Designing a nanobody against an HNH endonuclease from Bacteroidota

The target is an HNH endonuclease from Bacteroidota, a member of a family of enzymes that cut DNA; the sequence used here may be only one domain of it. The binder is a nanobody of 119 residues. Every structure and every outcome below is computed: a structure prediction model judged the interfaces, and nothing was measured in a lab. Whether any of these designs really binds is unknown.

The target sequence: MRKGISAKLKQQIALRANFRCEYCLLPDKVSFYNFHIDHIRSLKHGGSSEVDNLAYCCPDCNHFKGTDIGSYTIDDELVRFFNPRIELWKDNFEIINGLILSKTDIAKVTEQIFKFNDVDRVIFRIELIKLGLY

The starting nanobody: QVQLVESGGGLVQPGGSLRLSCAASGSISRFNIMGWYRQAPGEQRESVASMVGRDVIYYADSVKGRFTISRDNAKNTVALQMNSLKPEDTAVYYCHAGGYRISRYSKYWGQGTQVTVSS

Folding the sequences together gives this model.
Amino acid sequence: MRKGISAKLKQQIALRANFRCEYCLLPDKVSFYNFHIDHIRSLKHGGSSEVDNLAYCCPDCNHFKGTDIGSYTIDDELVRFFNPRIELWKDNFEIINGLILSKTDIAKVTEQIFKFNDVDRVIFRIELIKLGLY
Amino acid sequence: QVQLVESGGGLVQPGGSLRLSCAASGSISRFNIMGWYRQAPGEQRESVASMVGRDVIYYADSVKGRFTISRDNAKNTVALQMNSLKPEDTAVYYCHAGGYRISRYSKYWGQGTQVTVSS
Repeated sequence: MRKGISAKLKQQIALRANFRCEYCLLPDKVSFYNFHIDHIRSLKHGGSSEVDNLAYCCPDCNHFKGTDIGSYTIDDELVRFFNPRIELWKDNFEIINGLILSKTDIAKVTEQIFKFNDVDRVIFRIELIKLGLY
Repeated sequence: QVQLVESGGGLVQPGGSLRLSCAASGSISRFNIMGWYRQAPGEQRESVASMVGRDVIYYADSVKGRFTISRDNAKNTVALQMNSLKPEDTAVYYCHAGGYRISRYSKYWGQGTQVTVSS
């Protein structure tokens, strides 16, 4: 039987993330749905359950990431997704008017697969910006 | 289908109070955002007060300290207590609800209720 992630560990990871999704920066306080603990390298691909492989993750990012760990650039190069344990968000992404713009290949494959900029996601972030919450 | 019905609007003198209420036909607990917008003639619709998620409350700067938003999940209502009303608060007030689910954001509006602040 696989051990789950304890409530204490989940709270520790949420605190480390400042209660925001570590991929799209959505604050958990604006969601009625519980955020997830994501295995950055998924268990399917041999990832561990140690804190260095865990991320705080909104329902959208968790859904679209699934067990994937990377994708291809437009130039057909295989690139891993953004890893919040070893990379700085600001070095890879920028927020402009609710859009999450990608600065690197790692950011671009992450943004596309996680669907950061699906129309309704952008509309929701724009509304949150107007309310001072994103 | 979710329906939102406002009540409590009317004519009031400057300095007066009104309490707006919005009744929802479905559970309001499924909405990430619920609150009040207003629109004066010739103006864009603007957010007045919103409840977001479980515990976050937003007020526009122009209404802070005068307006109070609250909800009753059991009765499926959200209310706006408006005190110290000014002529600038004259507008149609709309109940608004927004439900966000994986990559889908559904927004609902009431029909509006007129608030007029005039001597």

How does the starting design sit on its target? Numbering simply counts along each chain as shown, not by an antibody scheme. In the model, all three CDR loops touch the target. The binder's CDR2 residues S50, V52, V56 and Y58 lie along a greasy strip formed by the target's V30, L131 and L133, with V56 also against the target's K29, while the binder's R54 reaches the target's F32. In CDR1, N32 hydrogen-bonds to the backbone of the target's V30, and I33 packs against the target's F124 and E127. CDR3 supplies two large tyrosines: Y100 meets the target's D60, R121 and F124, and Y105 meets D120, I123, F124 and E127. This is the first parent sequence, and each variant is compared with the parent sequence of its moment.

How does S50->T/Y58->F affect this binder compared with the parent sequence? Both mutations are in CDR2, and both old side chains pack against the target's L131.

It probably underperforms the parent by a wide margin, so the parent stays. In the model T50 has no steady contact with the target, while F58 still packs on L131 and adds L133. The hydrogen bond from the binder's Y37 to the target's E127 also disappears. One possible reason is that the slightly larger T50 fits poorly beside L131, but the two mutations came together and neither can be blamed alone.

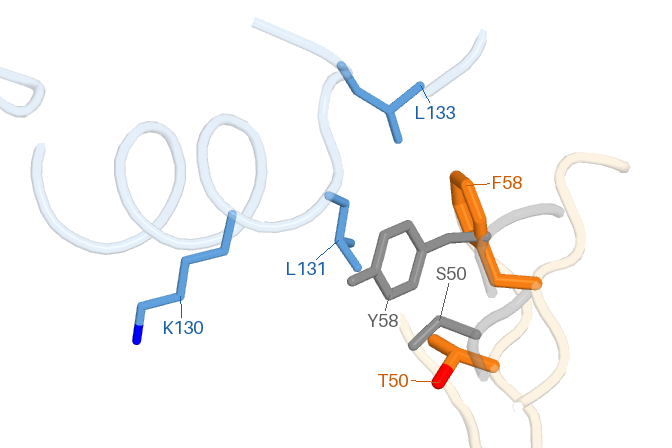
Close-up of S50->T/Y58->F, with the old side chains in gray, the new ones in orange and the target's K130, L131 and L133 in blue. The close-ups each come from a single predicted structure, whose polar contacts are dashed; the text counts only contacts that most of the models share.

After K107->Q, is the nanobody predicted to bind the target more or less avidly? K107 sits late in CDR3, at the edge of the interface, where it only grazes the target's I123 and E127.

More avidly, according to the prediction, and this variant becomes the new parent sequence. Q107 makes the same glancing contact as the lysine did. Elsewhere, the binder's I33 no longer packs on the target's E127, nor I102 on F64. The contacts therefore don't explain the gain.

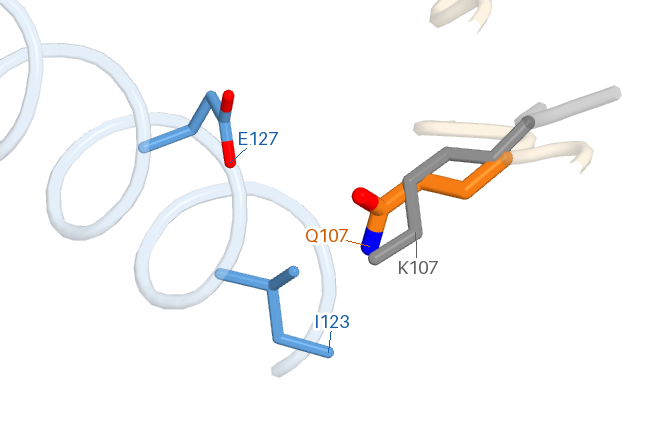
Close-up of K107->Q beside the target's I123 and E127.

Could R54->S/Y100->P weaken the interaction with the target? In the parent sequence, R54 in CDR2 packs on the target's F32 and hydrogen-bonds to its backbone. Y100 in CDR3 hydrogen-bonds to the target's D60 and packs on D60, R121 and F124.

Yes, it likely weakens it severely, and the parent is kept. The model no longer settles on a dependable placement, so new contacts can't be read. Two large side chains that reach the target are replaced by small ones, which probably matters, though the pair doesn't show how the loss is shared.

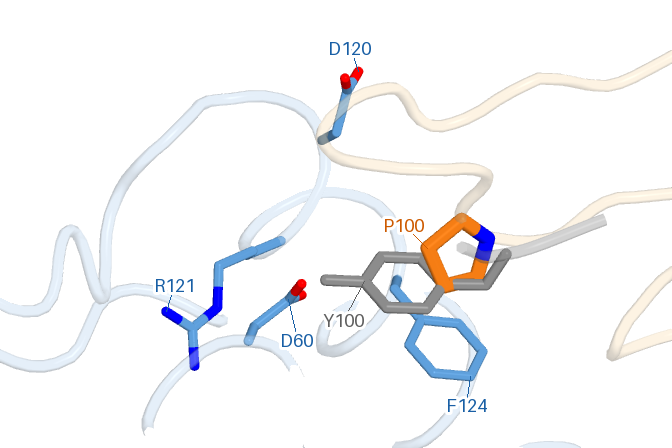
Close-up of Y100->P near the target's D60, D120, R121 and F124.

My supervisor asked me to check this one: is the V52->S/Y58->K version predicted to be a better binder than the parent sequence? V52 packs on the target's V30 and L133, and Y58 packs on L131, all within the greasy strip facing CDR2.

No, it is predicted to be a much poorer binder, and it is not carried forward. S52 only grazes K29, V30 and L133, while K58 moves its packing to L133. The binder's R54 also loses its hold on the target's F32. A likely reason is that a small polar serine covers a greasy surface less well than valine does, but the lysine arrived at the same time and may share the blame.

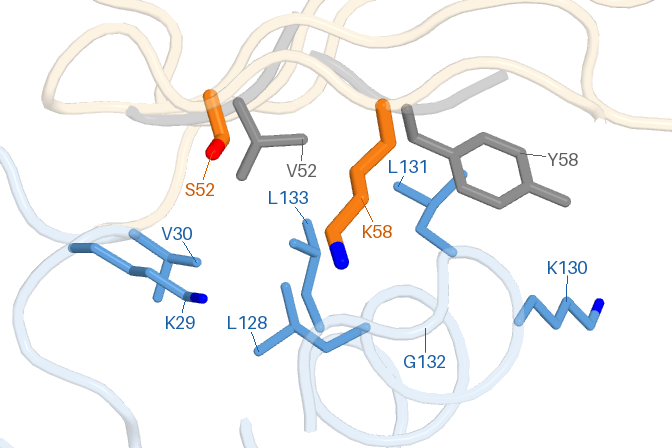
Close-up of V52->S/Y58->K with the target's K29, V30, L128, K130, L131, G132 and L133.

How does I33->V/Y100->V affect this binder compared with the parent sequence? I33 in CDR1 packs on the target's F124 and L131; Y100 has the contacts with D60, R121 and F124 described above.

It probably underperforms the parent by far, and the parent remains. Again the predicted placement is too uncertain for its contacts to be trusted. Valine at 100 is greasy but has neither the aromatic ring nor the hydroxyl of tyrosine, a plausible source of trouble. The milder cut at I33 can't be judged separately.

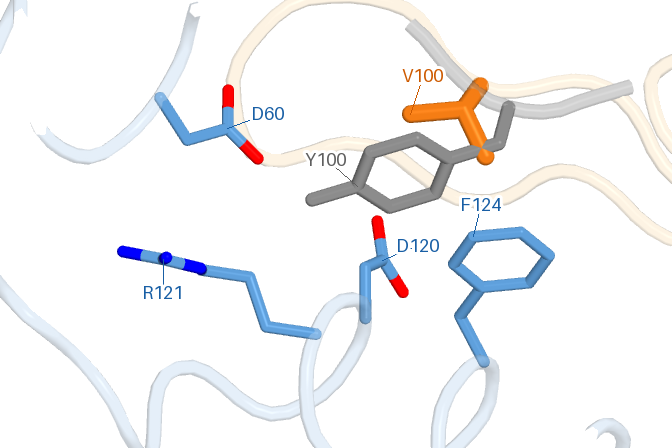
Close-up of Y100->V near the target's D60, D120, R121 and F124.

After S103->A, is predicted binding more or less avid? S103 in CDR3 makes a hydrogen bond to the target's D60 through its backbone, packs on F64, and hydrogen-bonds to D118.

Apparently neither; predicted binding looks about unchanged, and the parent stays. A103 gives up the bond to D118 but keeps the backbone bond to D60 and the packing on F64, and it now packs on R121 too. The backbone bond doesn't depend on the side chain, which may be why so little changes.

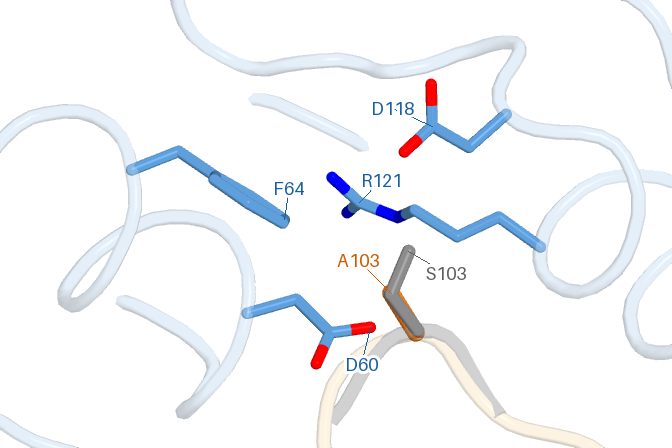
Close-up of S103->A with the target's D60, F64, D118 and R121.

Could S29->A weaken the interaction with the target? S29 lies in CDR1 at the margin, just brushing the target's F32.

Unlikely; the prediction stays about the same, and the parent is retained. A29 brushes F32 in the same way. The hydrogen bond from the binder's R54 to the backbone of F32 is missing in this model, yet the overall verdict hardly moves. A small change at a marginal contact would be expected to matter little.

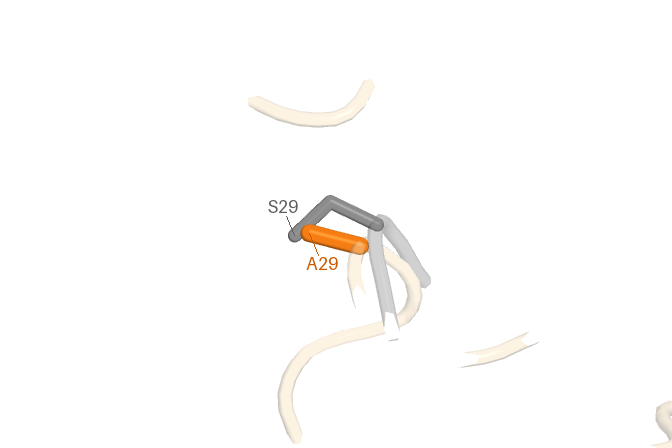
Close-up of S29->A, where no target residue is close enough to be drawn.

Here is another one I have been asked to check: is the R30->M/R54->E version predicted to be a better binder than the parent sequence? R30 in CDR1 only skims the target's F32, whereas R54 in CDR2 packs on F32 and hydrogen-bonds to its backbone.

No, it is predicted to be a poorer binder, and the parent is kept. M30 still skims F32, but E54 has no steady contact with the target. The binder's V52 and V56 also lose their packing on the target's L133, while R101 picks up F32. The lost grip of R54 is the most visible change, so it is a reasonable suspect, though not an isolated one.

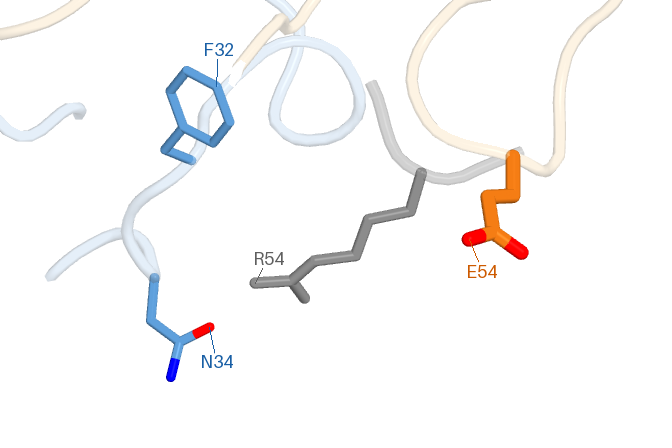
Close-up of R54->E with the target's F32 and N34.

How does Y58->R/I102->N affect this binder compared with the parent sequence? Y58 packs on the target's L131, and I102 in CDR3 packs on P59 and H63.

It probably outperforms the parent, and it takes over as the new parent sequence. R58 still packs on L131 and adds a hydrogen bond to that residue's backbone. N102 retreats to a light touch on D60. The new hydrogen bond may help, but the two mutations were tried together, so the gain can't be assigned to either.

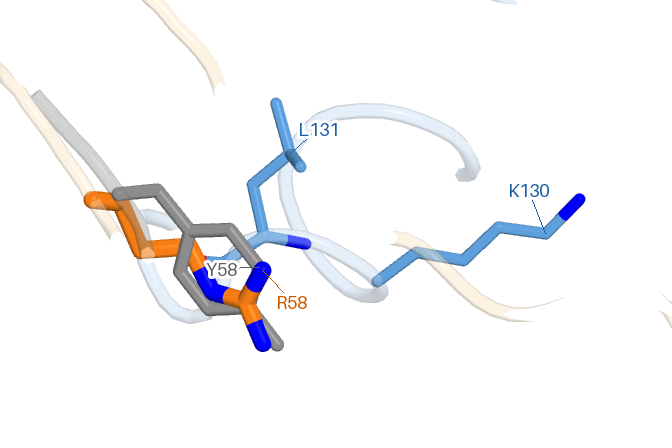
Close-up of Y58->R with the target's K130 and L131.

After V56->D/R104->A, is the nanobody expected to hold the target more or less avidly? V56 in CDR2 packs on the target's K29 and L133; R104 in CDR3 barely reaches D120.

Less avidly, the model suggests, so the parent stays. D56 forms a salt bridge with the target's K29 but no longer packs on L133, and the binder's R54 stops packing on F32. Perhaps the new charge pair doesn't repay the lost greasy contact. A104 still just reaches D120, though its part in the result isn't separated out.

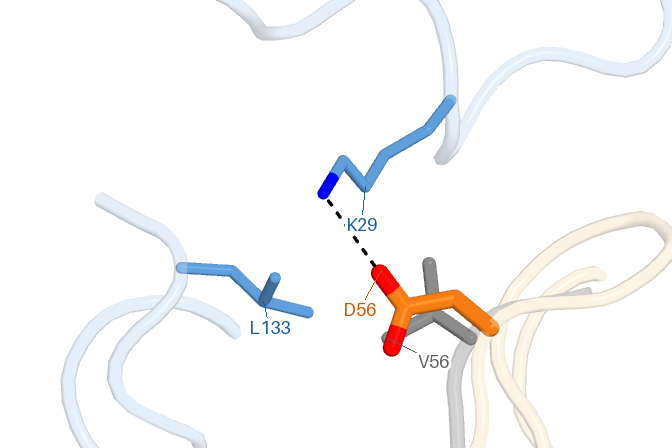
Close-up of V56->D with the target's K29 and L133.

Could R58->W/Y105->R weaken the interaction? R58 packs on the target's L131 and hydrogen-bonds to its backbone. Y105, in CDR3, makes a backbone hydrogen bond to D120 and packs on D120, I123, F124 and E127.

Yes, it likely weakens it greatly, and the variant is dropped. W58 keeps both of the contacts with L131, but R105 has no steady contact with the target. The binder's N32 also loses its bond to the backbone of V30, while R101 gains a salt bridge with D60. Losing the broad aromatic contact of Y105 is the likelier cause, although the tryptophan isn't cleared by this test.

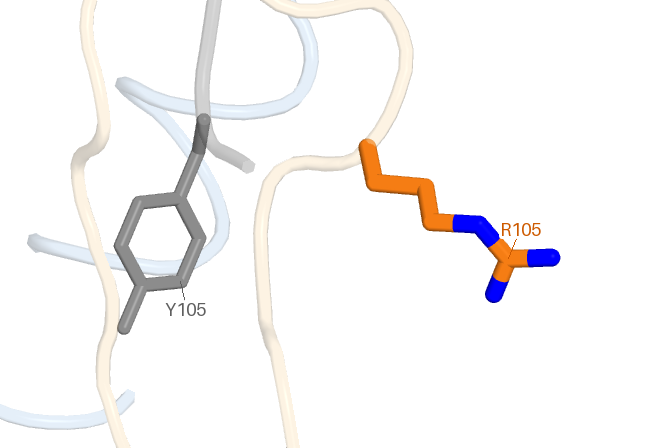
Close-up of Y105->R, with the old binder laid onto the new pose and no target residue close enough to be drawn.

A simpler check for my supervisor: is the V56->I version predicted to be a better binder than the parent sequence? V56 packs on the target's K29 and L133.

No, the two are predicted to be about on par, and the parent is kept. I56 packs on the same two residues. Both side chains are greasy and similar in shape, so an even result makes sense.

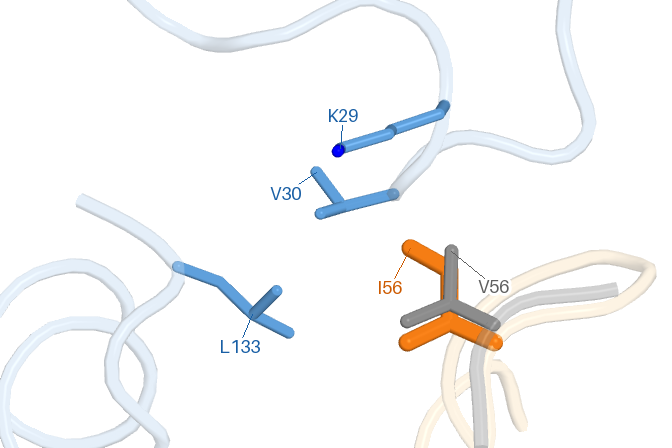
Close-up of V56->I with the target's K29, V30 and L133.

How does S29->A/R58->T/S103->A affect this binder compared with the parent sequence? S29 brushes the target's F32. R58 packs on L131 and bonds to its backbone. S103 bonds to D60 through its own backbone and packs on F64 and R121.

It probably outperforms the parent, and it becomes the new parent sequence. A29 and A103 keep the contacts of the serines they replace, while T58 gives up L131 and packs on L133 instead. S29->A and S103->A each looked neutral alone in an earlier parent, which hints at T58 or at the combination, but the contacts don't settle it.

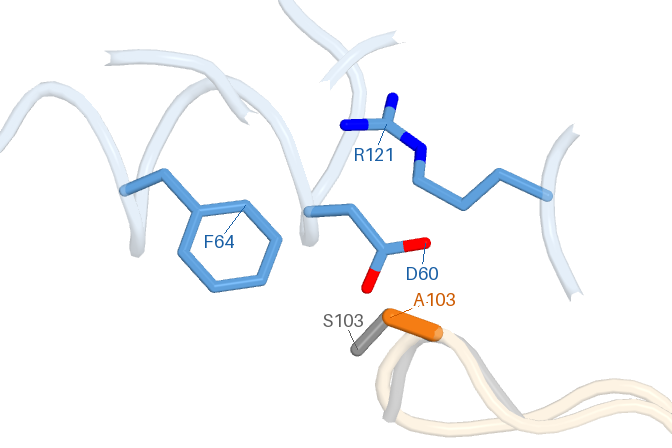
Close-up of S103->A with the target's D60, F64 and R121.

After Y100->D, does the model predict more avid binding or less? Y100 still hydrogen-bonds to the target's D60 and packs on D60, R121 and F124, and this time it changes alone.

Much less avid, by the prediction, so the parent stays. D100 has no steady contact with the target. The backbone bond from the binder's A103 to D60 goes too, as does the bond from N32 to the backbone of V30. Aspartate lacks the large aromatic ring, and it would also put a negative charge near the negative D60, which together may explain the drop.

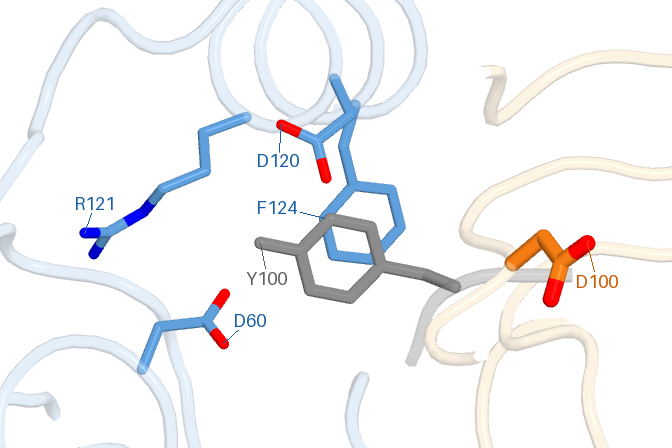
Close-up of Y100->D near the target's D60, D120, R121 and F124.

Could R30->G/F31->I weaken the interaction with the target? Both residues are in CDR1, and both only brush the target's F32.

Unlikely; it should stay similar, and the parent is retained. G30 now grazes Y33, and I31 still grazes F32. Neither old side chain had much contact to lose, which probably accounts for the even result.

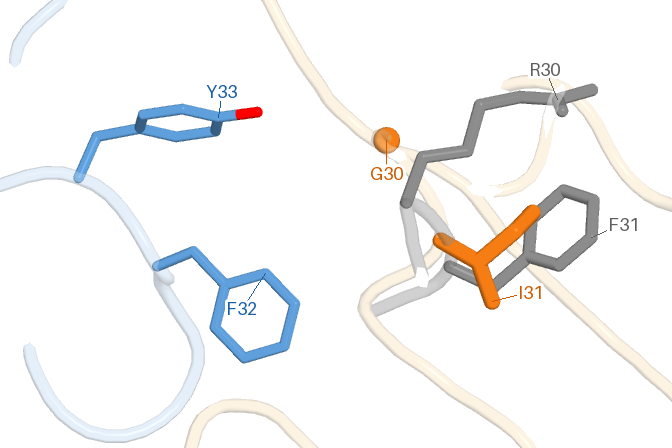
Close-up of R30->G/F31->I with the target's F32 and Y33.

Is V56->I predicted to be a better choice now that the parent sequence carries T58? V56 packs on the target's K29 and L133, as before.

No, they are again predicted to be about on par, and the parent stays. I56 keeps both contacts. The repeat suggests that either greasy side chain serves here, whether arginine or threonine is at 58.

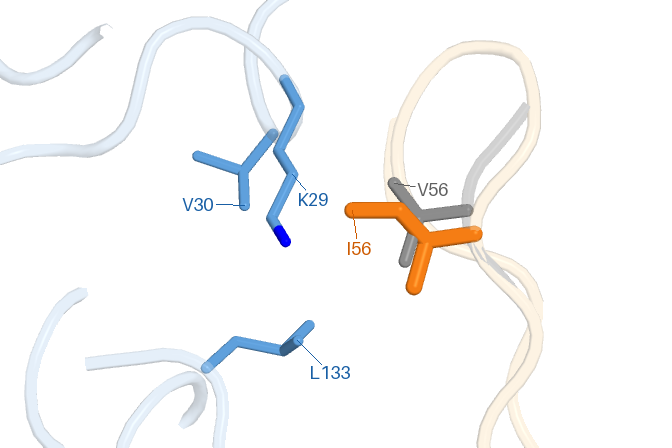
Close-up of V56->I in the later parent sequence, with the target's K29, V30 and L133.

How does F31->I/V56->I/T58->R affect this binder compared with the parent sequence? F31 brushes the target's F32, V56 packs on K29 and L133, and T58 packs on L133.

It probably matches the parent, which is therefore kept. I31 and I56 hold the old contacts. R58 packs on L133 and regains a hydrogen bond to the backbone of L131, and the binder's R30 now packs on F32 and Y33. These extra contacts bring no predicted gain, and the model doesn't show why.

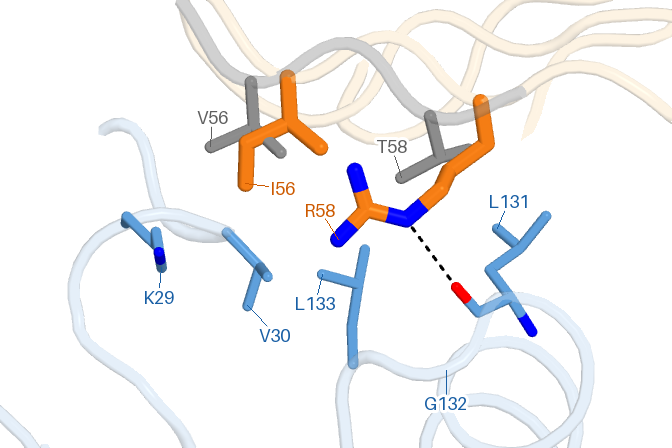
Close-up of V56->I/T58->R with the target's K29, V30, L131, G132 and L133.

After G53->S/V56->T/Y100->N, is the nanobody predicted to grip the target more or less avidly? G53 in CDR2 lightly touches the target's K29, V30 and F32, V56 packs on K29 and L133, and Y100 makes its usual contacts with D60, R121 and F124.

Far less avidly, the prediction says, and the parent sequence stands. The model finds no placement it can trust, so the new contacts are unknown. Asparagine is polar but has no aromatic ring, so losing Y100 is a likely contributor, with the shares of the other two mutations unresolved.

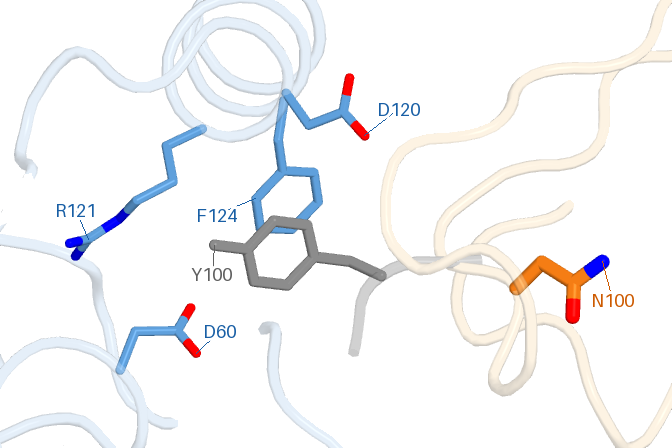
Close-up of Y100->N laid onto the earlier design's pose, with the target's D60, D120, R121 and F124.

Which design comes out best overall in the predictions? It is the parent sequence that carries S29->A, Y58->T, I102->N, S103->A and K107->Q relative to the start. It is predicted to be far better than the starting design, with a confidently modelled interface.

The best design: QVQLVESGGGLVQPGGSLRLSCAASGSIARFNIMGWYRQAPGEQRESVASMVGRDVITYADSVKGRFTISRDNAKNTVALQMNSLKPEDTAVYYCHAGGYRNARYSQYWGQGTQVTVSS

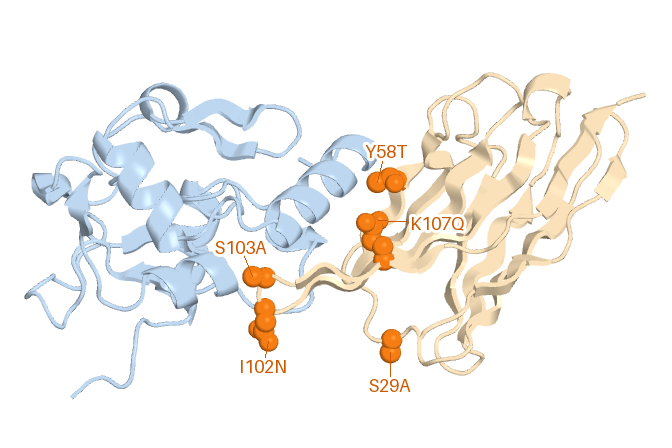
The whole final complex, with the target in pale blue, the binder in pale orange and the side chains that differ from the start as orange spheres.

So what does this target want from a binder? Above all, the predictions favor a tyrosine at 100, where the side chain packs on F124 and R121 and hydrogen-bonds to D60. Proline, valine, aspartate and asparagine are all predicted to fare far worse there, and aspartate does so as the only change. Tyrosine at 105 looks similarly valuable against D120, I123, F124 and E127, though its one replacement, arginine, came with a second mutation.

Facing V30, L131 and L133, the predictions favor greasy side chains at 52 and 56 in CDR2. At 56, valine and isoleucine look interchangeable, while aspartate and threonine appeared only in losing combinations. V52 is best kept, as far as one paired test with serine can show, and the same caution applies to S50 and I33. Arginine at 54 seems worth keeping for its hold on F32, since both variants that replaced it are predicted to do worse, each with another mutation alongside. Position 58 is harder to read: arginine and threonine both appear in good designs, while phenylalanine, lysine and tryptophan were seen only in poor pairings.

The edges are more forgiving. Alanine is predicted to do about as well as serine at 29 and 103, and changing 30 and 31 together costs little when the core contacts stay in place. Glutamine at 107 is favored over lysine, for reasons the contacts don't reveal. What the predictions advise against is trading the large aromatic contacts of CDR3 for small or charged side chains, or counting on a new salt bridge or hydrogen bond to make up for lost packing.